How does a small protein grip a surface where greasy side chains are scattered among polar groups? The site considered here, on the cell division protein Fic from Xenorhabdus, mixes leucines, an isoleucine and an alanine with serines, amides and stretches of loop backbone. Covering nonpolar groups is generally favorable, but any polar group buried along with them gives up its water and needs a new partner.

The target sequence is: MSVEMSVQMSEENSQPLNATSQKILSLIANQPSITISQLADDLSVNPRTIERNIKVLQENGLLIQVGAKKGGYWRIR

The starting design is a helical minibinder of 69 residues: SLAMIRARVERVRARVEEHKKMPSEESLSYISLADNLLRIAESNEDEERARNVLDGAEVILRYIRRIAQ

This is the structural model for those sequences.
């Protein structure tokens, strides 16, 4: 079994936010129900870029998804 | 009420302004974000939305303070 697991993400250190993450958090704060598709459109980037940034924000404990993927909302934590 | 929320905004803003006096490089992005969130909260006419944004700004302030320690 080949396991390439990263354990460095278990530390809750404050890392600098890149520009995309700052924009994502600002848009989410103003519209918590905003979707990944809407974020991608607003920022003129590929939805995959949004997904990657959100995953990092969630792993760092700064962002959580409340409720279902469809019909839920984001909370800055 | 919106008035109470705006009073909270000013208290949080004062704390963020203290960190701007001697910011670390690690905190610059969080300070910028906190400023933006405070502006969004202050200008928001929807009390619930303003409260949510301000709660977010307070979370970011805690990150700034953690970095400063």
């Amino acid at each position: 079994m080949s396991v390439e697991m990263s354990v460095q993400m278990s530390e809750e250190n404050s890392q600098p936010l890149n520009a995309t993450s700052q924009k994502i958090l600002s848009l989410i704060a103003n519209q918590p129900s905003i979707t990944i598709s809407q974020l991608a459109d607003d920022l003129s980037v590929n939805p995959r870029t949004i997904e990657r940034n959100i995953k990092v924000l969630q792993e760092n404990g700064l962002l959580i998804q409340v409720g279902a993927k469809k019909g839920g909302y984001w909370r800055i934590r | 009420s919106l008035a109470m929320i705006r009073a909270r905004v000013e208290r949080v803003r004062a704390r963020v302004e203290e960190h701007k006096k001697m910011p670390s490089e690690e905190s610059l992005s969080y300070i910028s974000l906190a400023d933006n969130l405070l502006r969004i909260a202050e200008s928001n006419e929807d009390e619930e939305r303003a409260r949510n944004v301000l709660d977010g700004a307070e979370v970011i302030l805690r990150y700034i303070r953690r970095i400063a320690q």

Every structure and outcome here comes from computational prediction, and none has been measured. Each variant makes one substitution in the current lead, meaning the best design so far, and is compared with it. At the outset, the binder meets the target through its second and third helices.

What does asparagine in place of Gly56 do in the binder's third helix? Predicted affinity is about the same, so the starting design remains the current lead. Glycine has no consistent contact with the target, whereas asparagine reaches the target's Ala29 and Ile76. Meanwhile, binder Arg49 loses its hydrogen bond to the backbone of target Asn30, and binder Val53 leaves Ala29. The gains and losses may simply cancel.

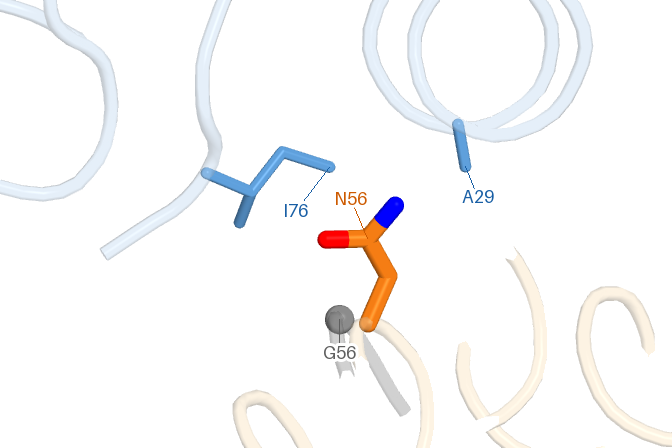
Asparagine in place of Gly56 near target Ala29 and Ile76, with the old residue in gray, the new one in orange and the target's residues in blue. Each close-up shows one of several predicted models, with close polar atoms joined by dashes; the description keeps to bonds found in a majority of the models.

How about glutamate in place of Asn44, in a binder loop? Predicted affinity is much lower. The asparagine only grazes the target's Asn30, yet with glutamate the binder can no longer be placed reliably on the target. A negative charge may be unwelcome here, but so faint a contact does not explain so large a drop.

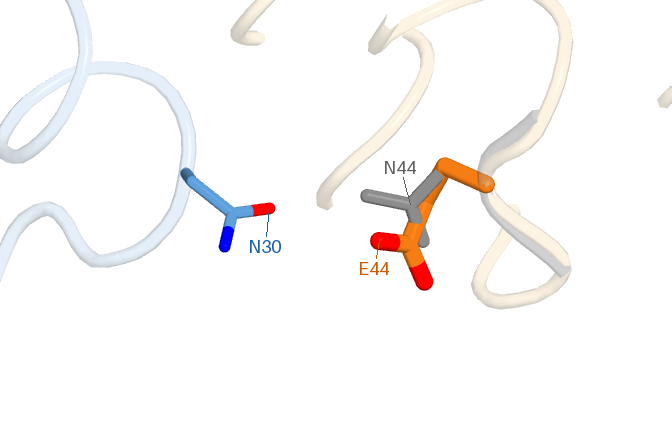
Glutamate in place of Asn44, overlaid on the earlier design's pose, with target Asn30.

What happens with threonine in place of Asn36, in the second helix? This variant has lower predicted affinity. Asparagine forms a hydrogen bond with the target's Ser26, while the threonine variant has no dependable modelled arrangement. Threonine branches right beside the backbone and often sits poorly in helices, so its shape may be the problem.

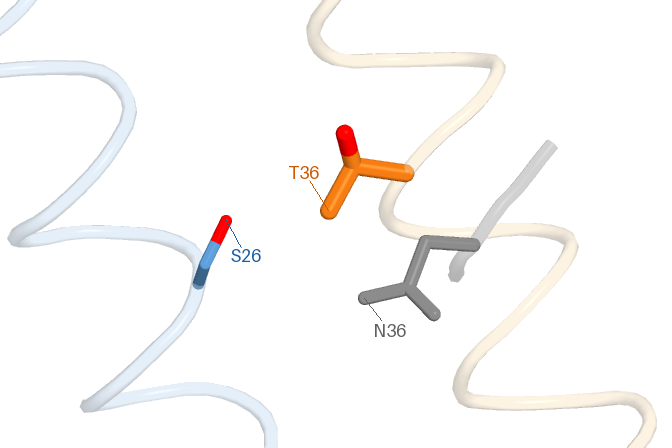
Threonine in place of Asn36, shown with target Ser26.

Does histidine in place of Asn52, in the third helix, make a difference? Predicted affinity is higher, and this variant becomes the current lead. Asparagine makes no lasting contact here, but the histidine ring rests against Pro32 in a target loop. Aromatic rings often pair well with proline, and this added contact plausibly helps the interface as it now stands.

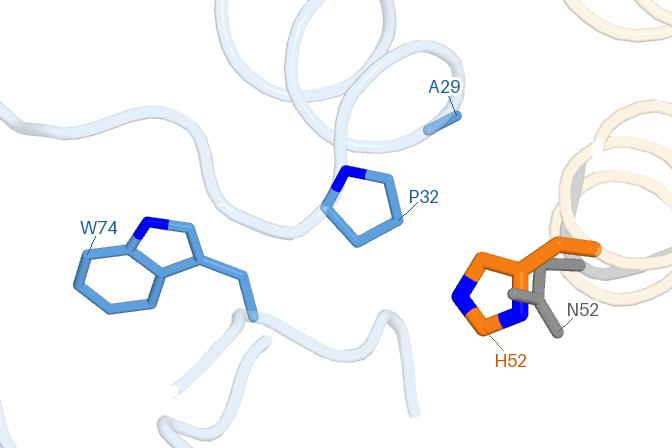
Histidine in place of Asn52, with target Ala29, Pro32 and Trp74.

With His52 carried forward, what comes of serine in place of Val59? The substitution lowers predicted affinity. From the third helix, valine lies against both Ile76 and Arg77 of the target, and serine keeps only Arg77. New contacts appear elsewhere, including binder Ile60 against Ile76, but they do not make up the difference. A small hydroxyl side chain is probably a poor cover for this nonpolar spot.

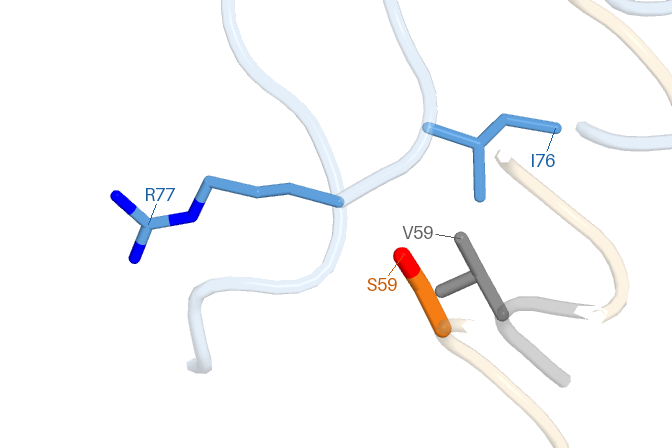
Serine in place of Val59, beside target Ile76 and Arg77.

One turn along the same helix, how does arginine in place of Tyr63 fare? Predicted affinity is much higher, making this the current lead. Tyrosine touches the target's Met9, Leu62 and Arg77 and hydrogen bonds to the Arg77 backbone. Arginine stays against Leu62 but bonds to the backbone of target Asn60 and Gly61, while binder His52 gains a bond to the backbone of target Ala29. Arginine likely suits this spot because its long stem can lie on the leucine while its charged tip donates hydrogen bonds to carbonyl oxygens.

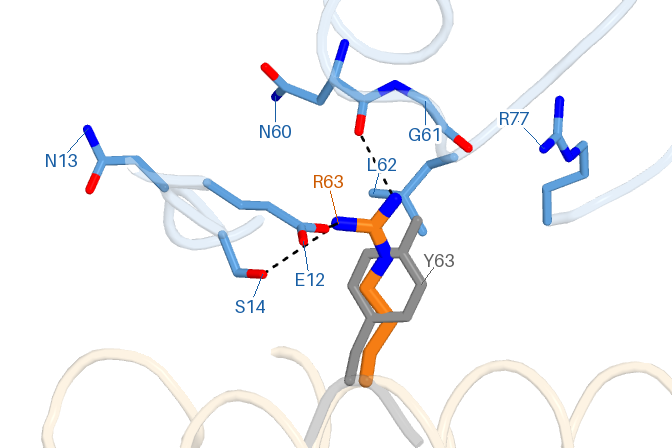
Arginine in place of Tyr63, among target residues including Ser14, Asn60, Gly61, Leu62 and Arg77.

And arginine in place of Val59? Here predicted affinity is much lower. The arginine bonds to the backbone of target Ile76 and still touches Arg77, but valine's nonpolar contact with Ile76 is gone. Farther away, binder His52 loses target Ala29 and Pro32, and binder Ser32 loses its hydrogen bond to target Gln22. Together with the serine result, this suggests that position 59 needs a compact hydrophobic group.

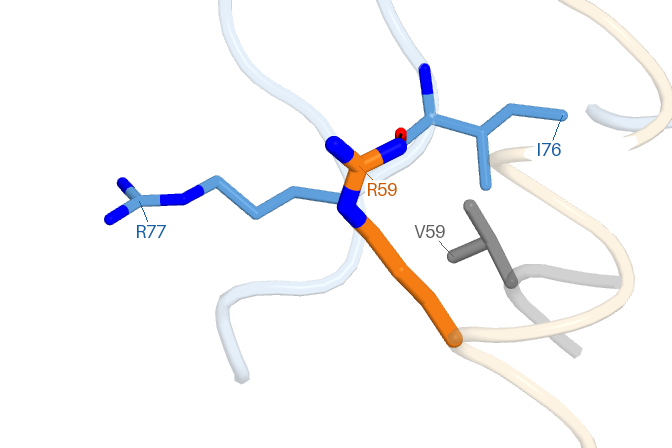
Arginine in place of Val59, with target Ile76 and Arg77.

What is the effect of glutamine in place of Tyr30, in the second helix? Predicted affinity falls far below that of the current lead. Tyrosine nestles among the target's Ser14, Gln15, Leu17 and Leu62 and hydrogen bonds to the Gln15 backbone. The glutamine variant yields no trustworthy placement, so its contacts are unknown. An amide can form hydrogen bonds, but presumably cannot replace the broad surface of the ring.

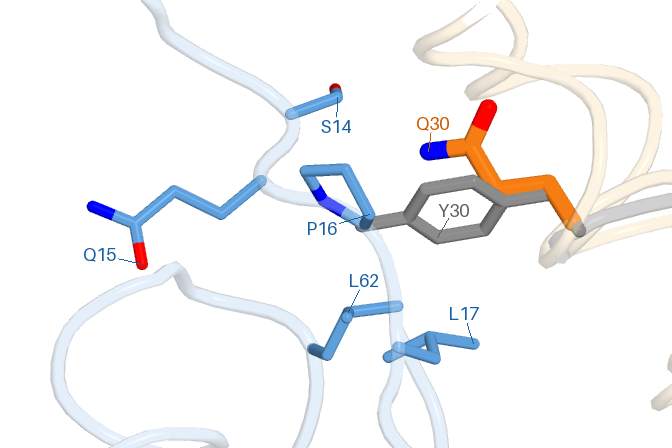
Glutamine in place of Tyr30, overlaid on the earlier design's pose, with target Ser14, Gln15, Pro16, Leu17 and Leu62.

What about tryptophan in place of Tyr30? This too gives much lower predicted affinity. Tryptophan keeps the target's Leu17 and Leu62 but loses Ser14 and Gln15, including the backbone hydrogen bond. Binder His52 and Arg63 also lose their bonds to the backbone of target Ala29 and Gly61, respectively. Being aromatic seems insufficient: tyrosine's particular shape and polar tip probably both matter.

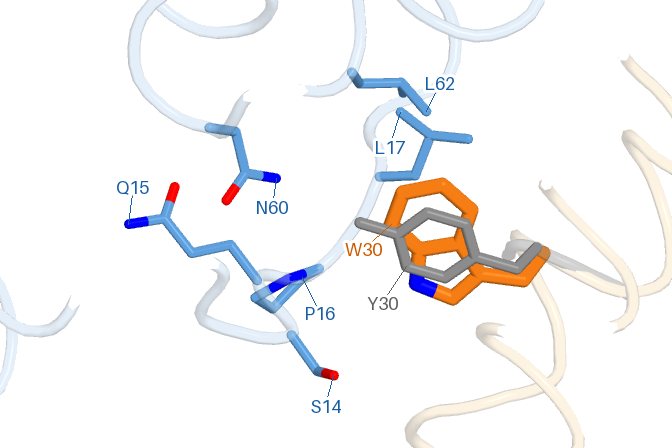
Tryptophan in place of Tyr30, with target Ser14, Gln15, Pro16, Leu17, Asn60 and Leu62.

How does the design respond to glutamine in place of Leu37? Its predicted affinity is much lower. This leucine, in the second helix, leans on Ser26 in a target helix, and with glutamine the binder's position becomes uncertain. Although serine is polar, the nearby Leu25 and Ala29 of the target are not, so an amide here may shed water without finding a partner.

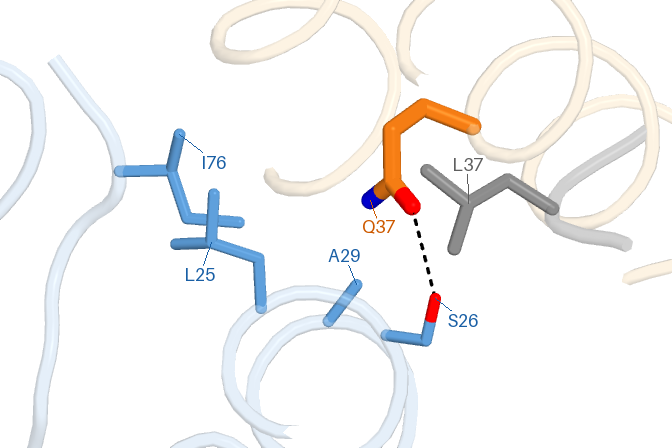
Glutamine in place of Leu37, near target Leu25, Ser26, Ala29 and Ile76.

What does asparagine in place of Gly56 do now that the current lead carries His52 and Arg63? Predicted affinity is higher, and the substitution is carried forward. Where glycine has no regular partner, asparagine again meets the target's Ala29 and Ile76. This time binder Leu33 gains contact with target Ser26, and binder Leu37 with Ala29, although His52 loses its bond to the Ala29 backbone. The same substitution was neutral in the starting design, so filling this space apparently pays only when the surrounding interface accommodates it.

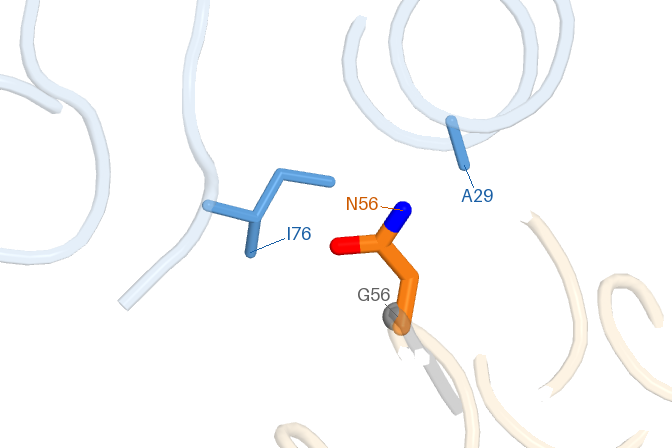
Asparagine in place of Gly56, alongside target Ala29 and Ile76.

Does methionine in place of His52 change anything? Predicted affinity is essentially unchanged, and histidine stays. Methionine rests on the target's Pro32 just as histidine does, which suggests that this contact needs no ring. Elsewhere, binder Arg49 picks up target Asn30, and binder Arg63 trades a hydrogen bond with target Ser14 for contact with Glu12.

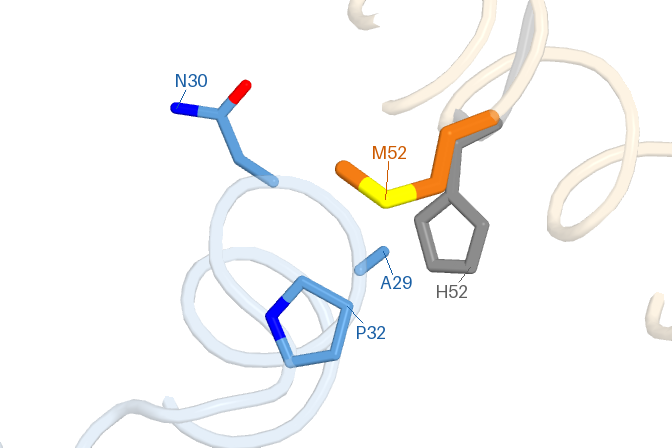
Methionine in place of His52, with target Ala29, Asn30 and Pro32.

What follows from leucine in place of Ile40, in the second helix? The variant is about level in predicted affinity, so the current lead stands. Isoleucine sits against the target's Asn30, while leucine merely brushes Ser26. That exact fit to Asn30 seems to contribute little, at least when the replacement is similarly sized and nonpolar.

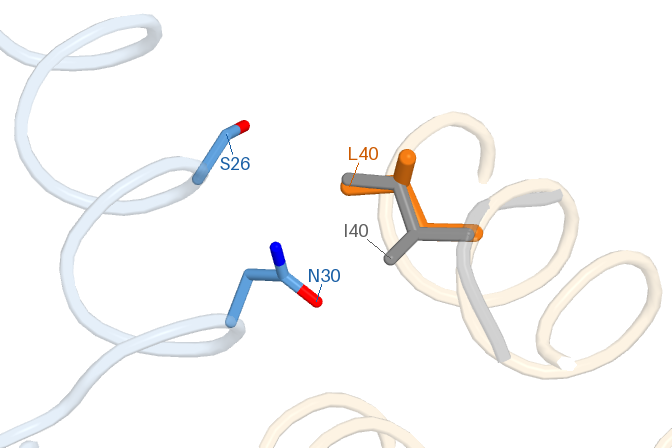
Leucine in place of Ile40, near target Ser26 and Asn30.

How does isoleucine in place of Arg63 compare? Predicted affinity is much lower. In the current lead, arginine lies on the target's Leu62 and hydrogen bonds to Ser14 and to the backbone of Gly61 and Arg77. No reliable complex emerges with isoleucine. Its side chain could make none of those bonds, which probably accounts for much of the loss.

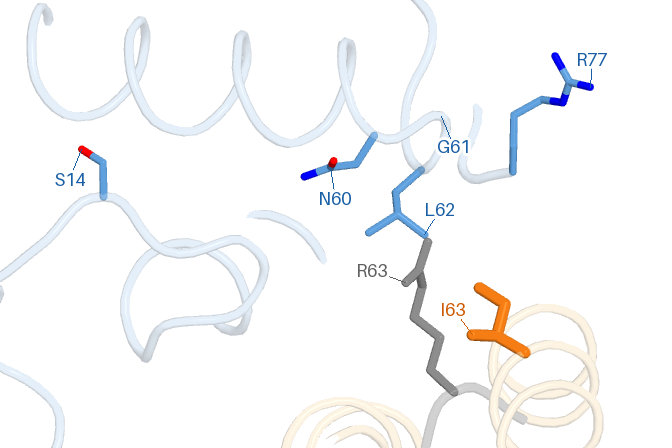
Isoleucine in place of Arg63, with target Ser14, Asn60, Gly61, Leu62 and Arg77.

What about asparagine in place of His52, restoring the starting residue? Predicted affinity holds about steady, and the current lead keeps histidine. Asparagine gives up the target's Pro32 but hydrogen bonds to the Ala29 backbone. Binder Arg49 and Arg63 gain contacts with target Asn30 and Glu12, respectively, while binder Leu37 leaves Ala29. Histidine's earlier advantage thus appears to depend on context: with Asn56 and Arg63 present, asparagine finds a contact of its own.

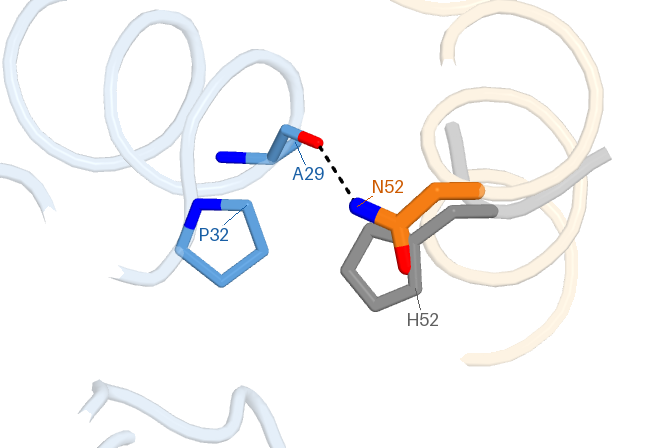
Asparagine in place of His52, beside target Ala29 and Pro32.

Where does aspartate in place of Arg63 leave the design? At a much lower predicted affinity. Arginine's hydrogen bonds to the target's Ser14, Gly61 and Arg77 give way to a complex too uncertain to interpret. Aspartate is short, negatively charged and normally has no side-chain hydrogen to donate, so it is likely a poor match for backbone carbonyls.

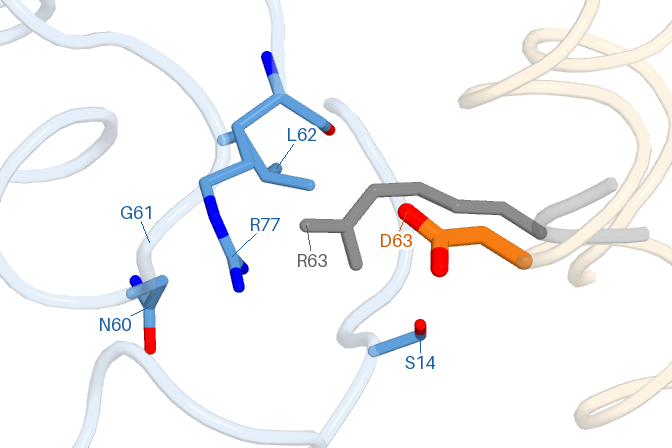
Aspartate in place of Arg63, with target Ser14, Asn60, Gly61, Leu62 and Arg77.

Back in the binder loop, what does tyrosine in place of Asn44 bring? Predicted affinity is lower. In the current lead, asparagine hydrogen bonds to the target's Asn30. Tyrosine also bonds to that residue and presses against it as well, so the contacts do not explain the decline. Since glutamate also fared poorly, the loop's own shape may favor asparagine.

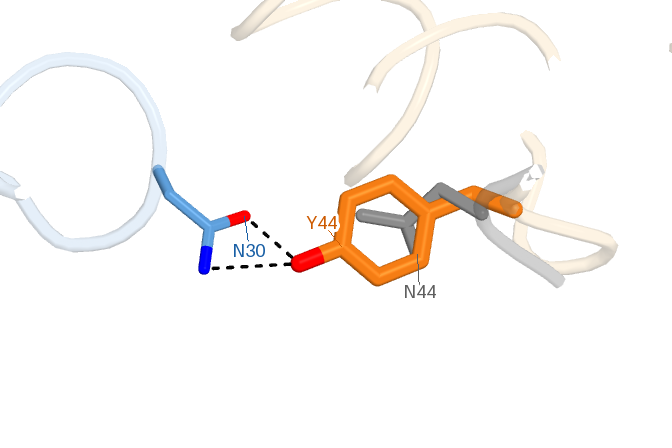
Tyrosine in place of Asn44, next to target Asn30.

How does methionine in place of Tyr30 turn out? The predicted affinity is much lower. Like tryptophan, methionine reaches the target's Leu17 and Leu62 but misses Ser14 and Gln15 and the backbone bond. Binder Ser29 and Arg49 gain contacts, while binder Leu33 loses target Ser26 and Arg63 loses its bond to target Ser14. Covering the leucines again looks like only part of tyrosine's job.

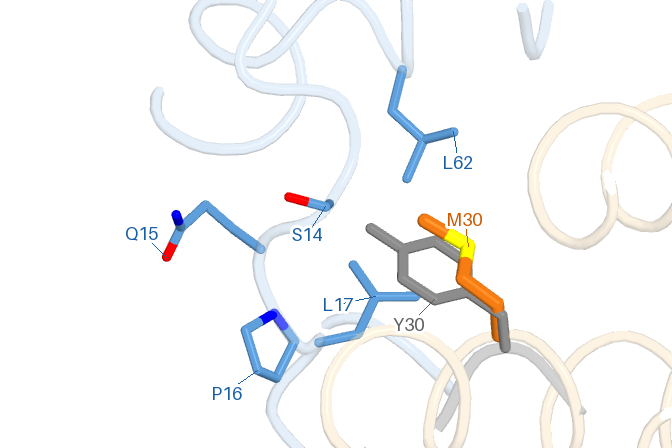
Methionine in place of Tyr30, among target Ser14, Gln15, Pro16, Leu17 and Leu62.

What happens with leucine in place of Asn36? Predicted affinity is about the same, and asparagine is retained. Leucine replaces the hydrogen bond to the target's Ser26 with simple packing. Binder Leu33 shifts from Ser26 to target Leu17 and Gln22, binder Leu37 loses target Ala29, and binder Arg49 gains target Asn30. The hydrogen bond therefore seems replaceable, and threonine's earlier cost more likely reflects its short, branched shape.

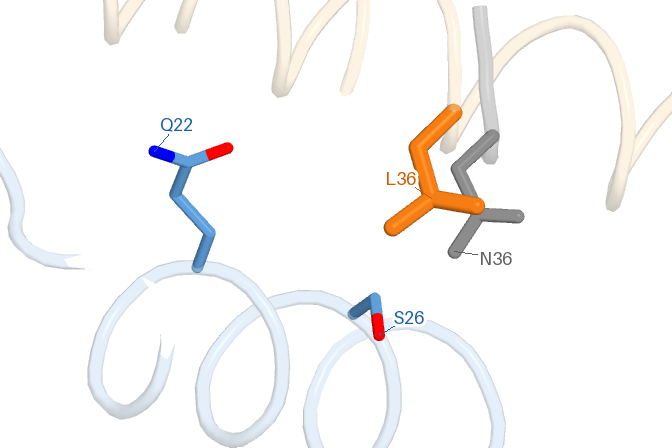
Leucine in place of Asn36, with target Gln22 and Ser26.

The best design overall carries histidine in place of Asn52, asparagine in place of Gly56 and arginine in place of Tyr63, all in the third helix. Its predicted affinity is much higher than that of the starting design, and its interface is modelled with confidence.

Its sequence is: SLAMIRARVERVRARVEEHKKMPSEESLSYISLADNLLRIAESNEDEERARHVLDNAEVILRRIRRIAQ

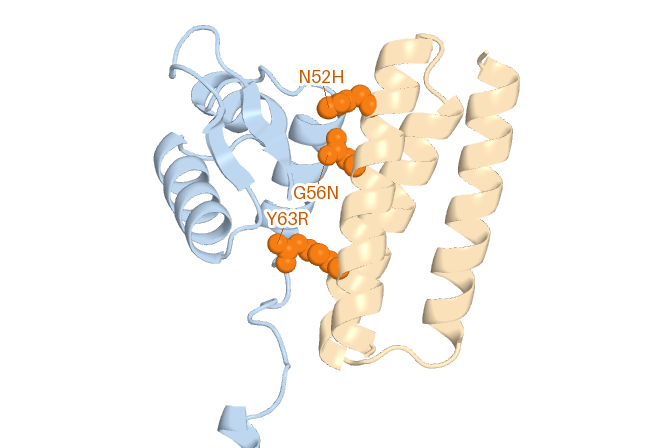
The whole final complex, with the target in pale blue, the binder in pale orange and the side chains that differ from the start as orange spheres.

What does this target want from a binder? Above all, the predictions favor side chains that cover a nonpolar group and hydrogen bond to the nearby backbone at once. Tyrosine at binder position 30 does this against the target's Leu17, Leu62 and Gln15, and arginine at position 63 does it against Leu62, Gly61 and Arg77. The predictions also favor hydrophobic residues at 37 and 59: leucine against the target's Ser26 and Ala29, and valine against its Ile76 and Arg77. Asparagine at 56, spanning target Ala29 and Ile76, helps once His52 and Arg63 are present.

There is more freedom elsewhere on the binder. In the best design, histidine, methionine and asparagine give similar predicted affinity at 52, as do isoleucine and leucine at 40, and asparagine and leucine at 36. The predictions argue against glutamine, tryptophan or methionine at 30, tyrosine, isoleucine or aspartate at 63, polar or charged replacements at 59, glutamine at 37 and threonine at 36. They also favor keeping the loop asparagine at 44 over glutamate or tyrosine, however modest its contact looks.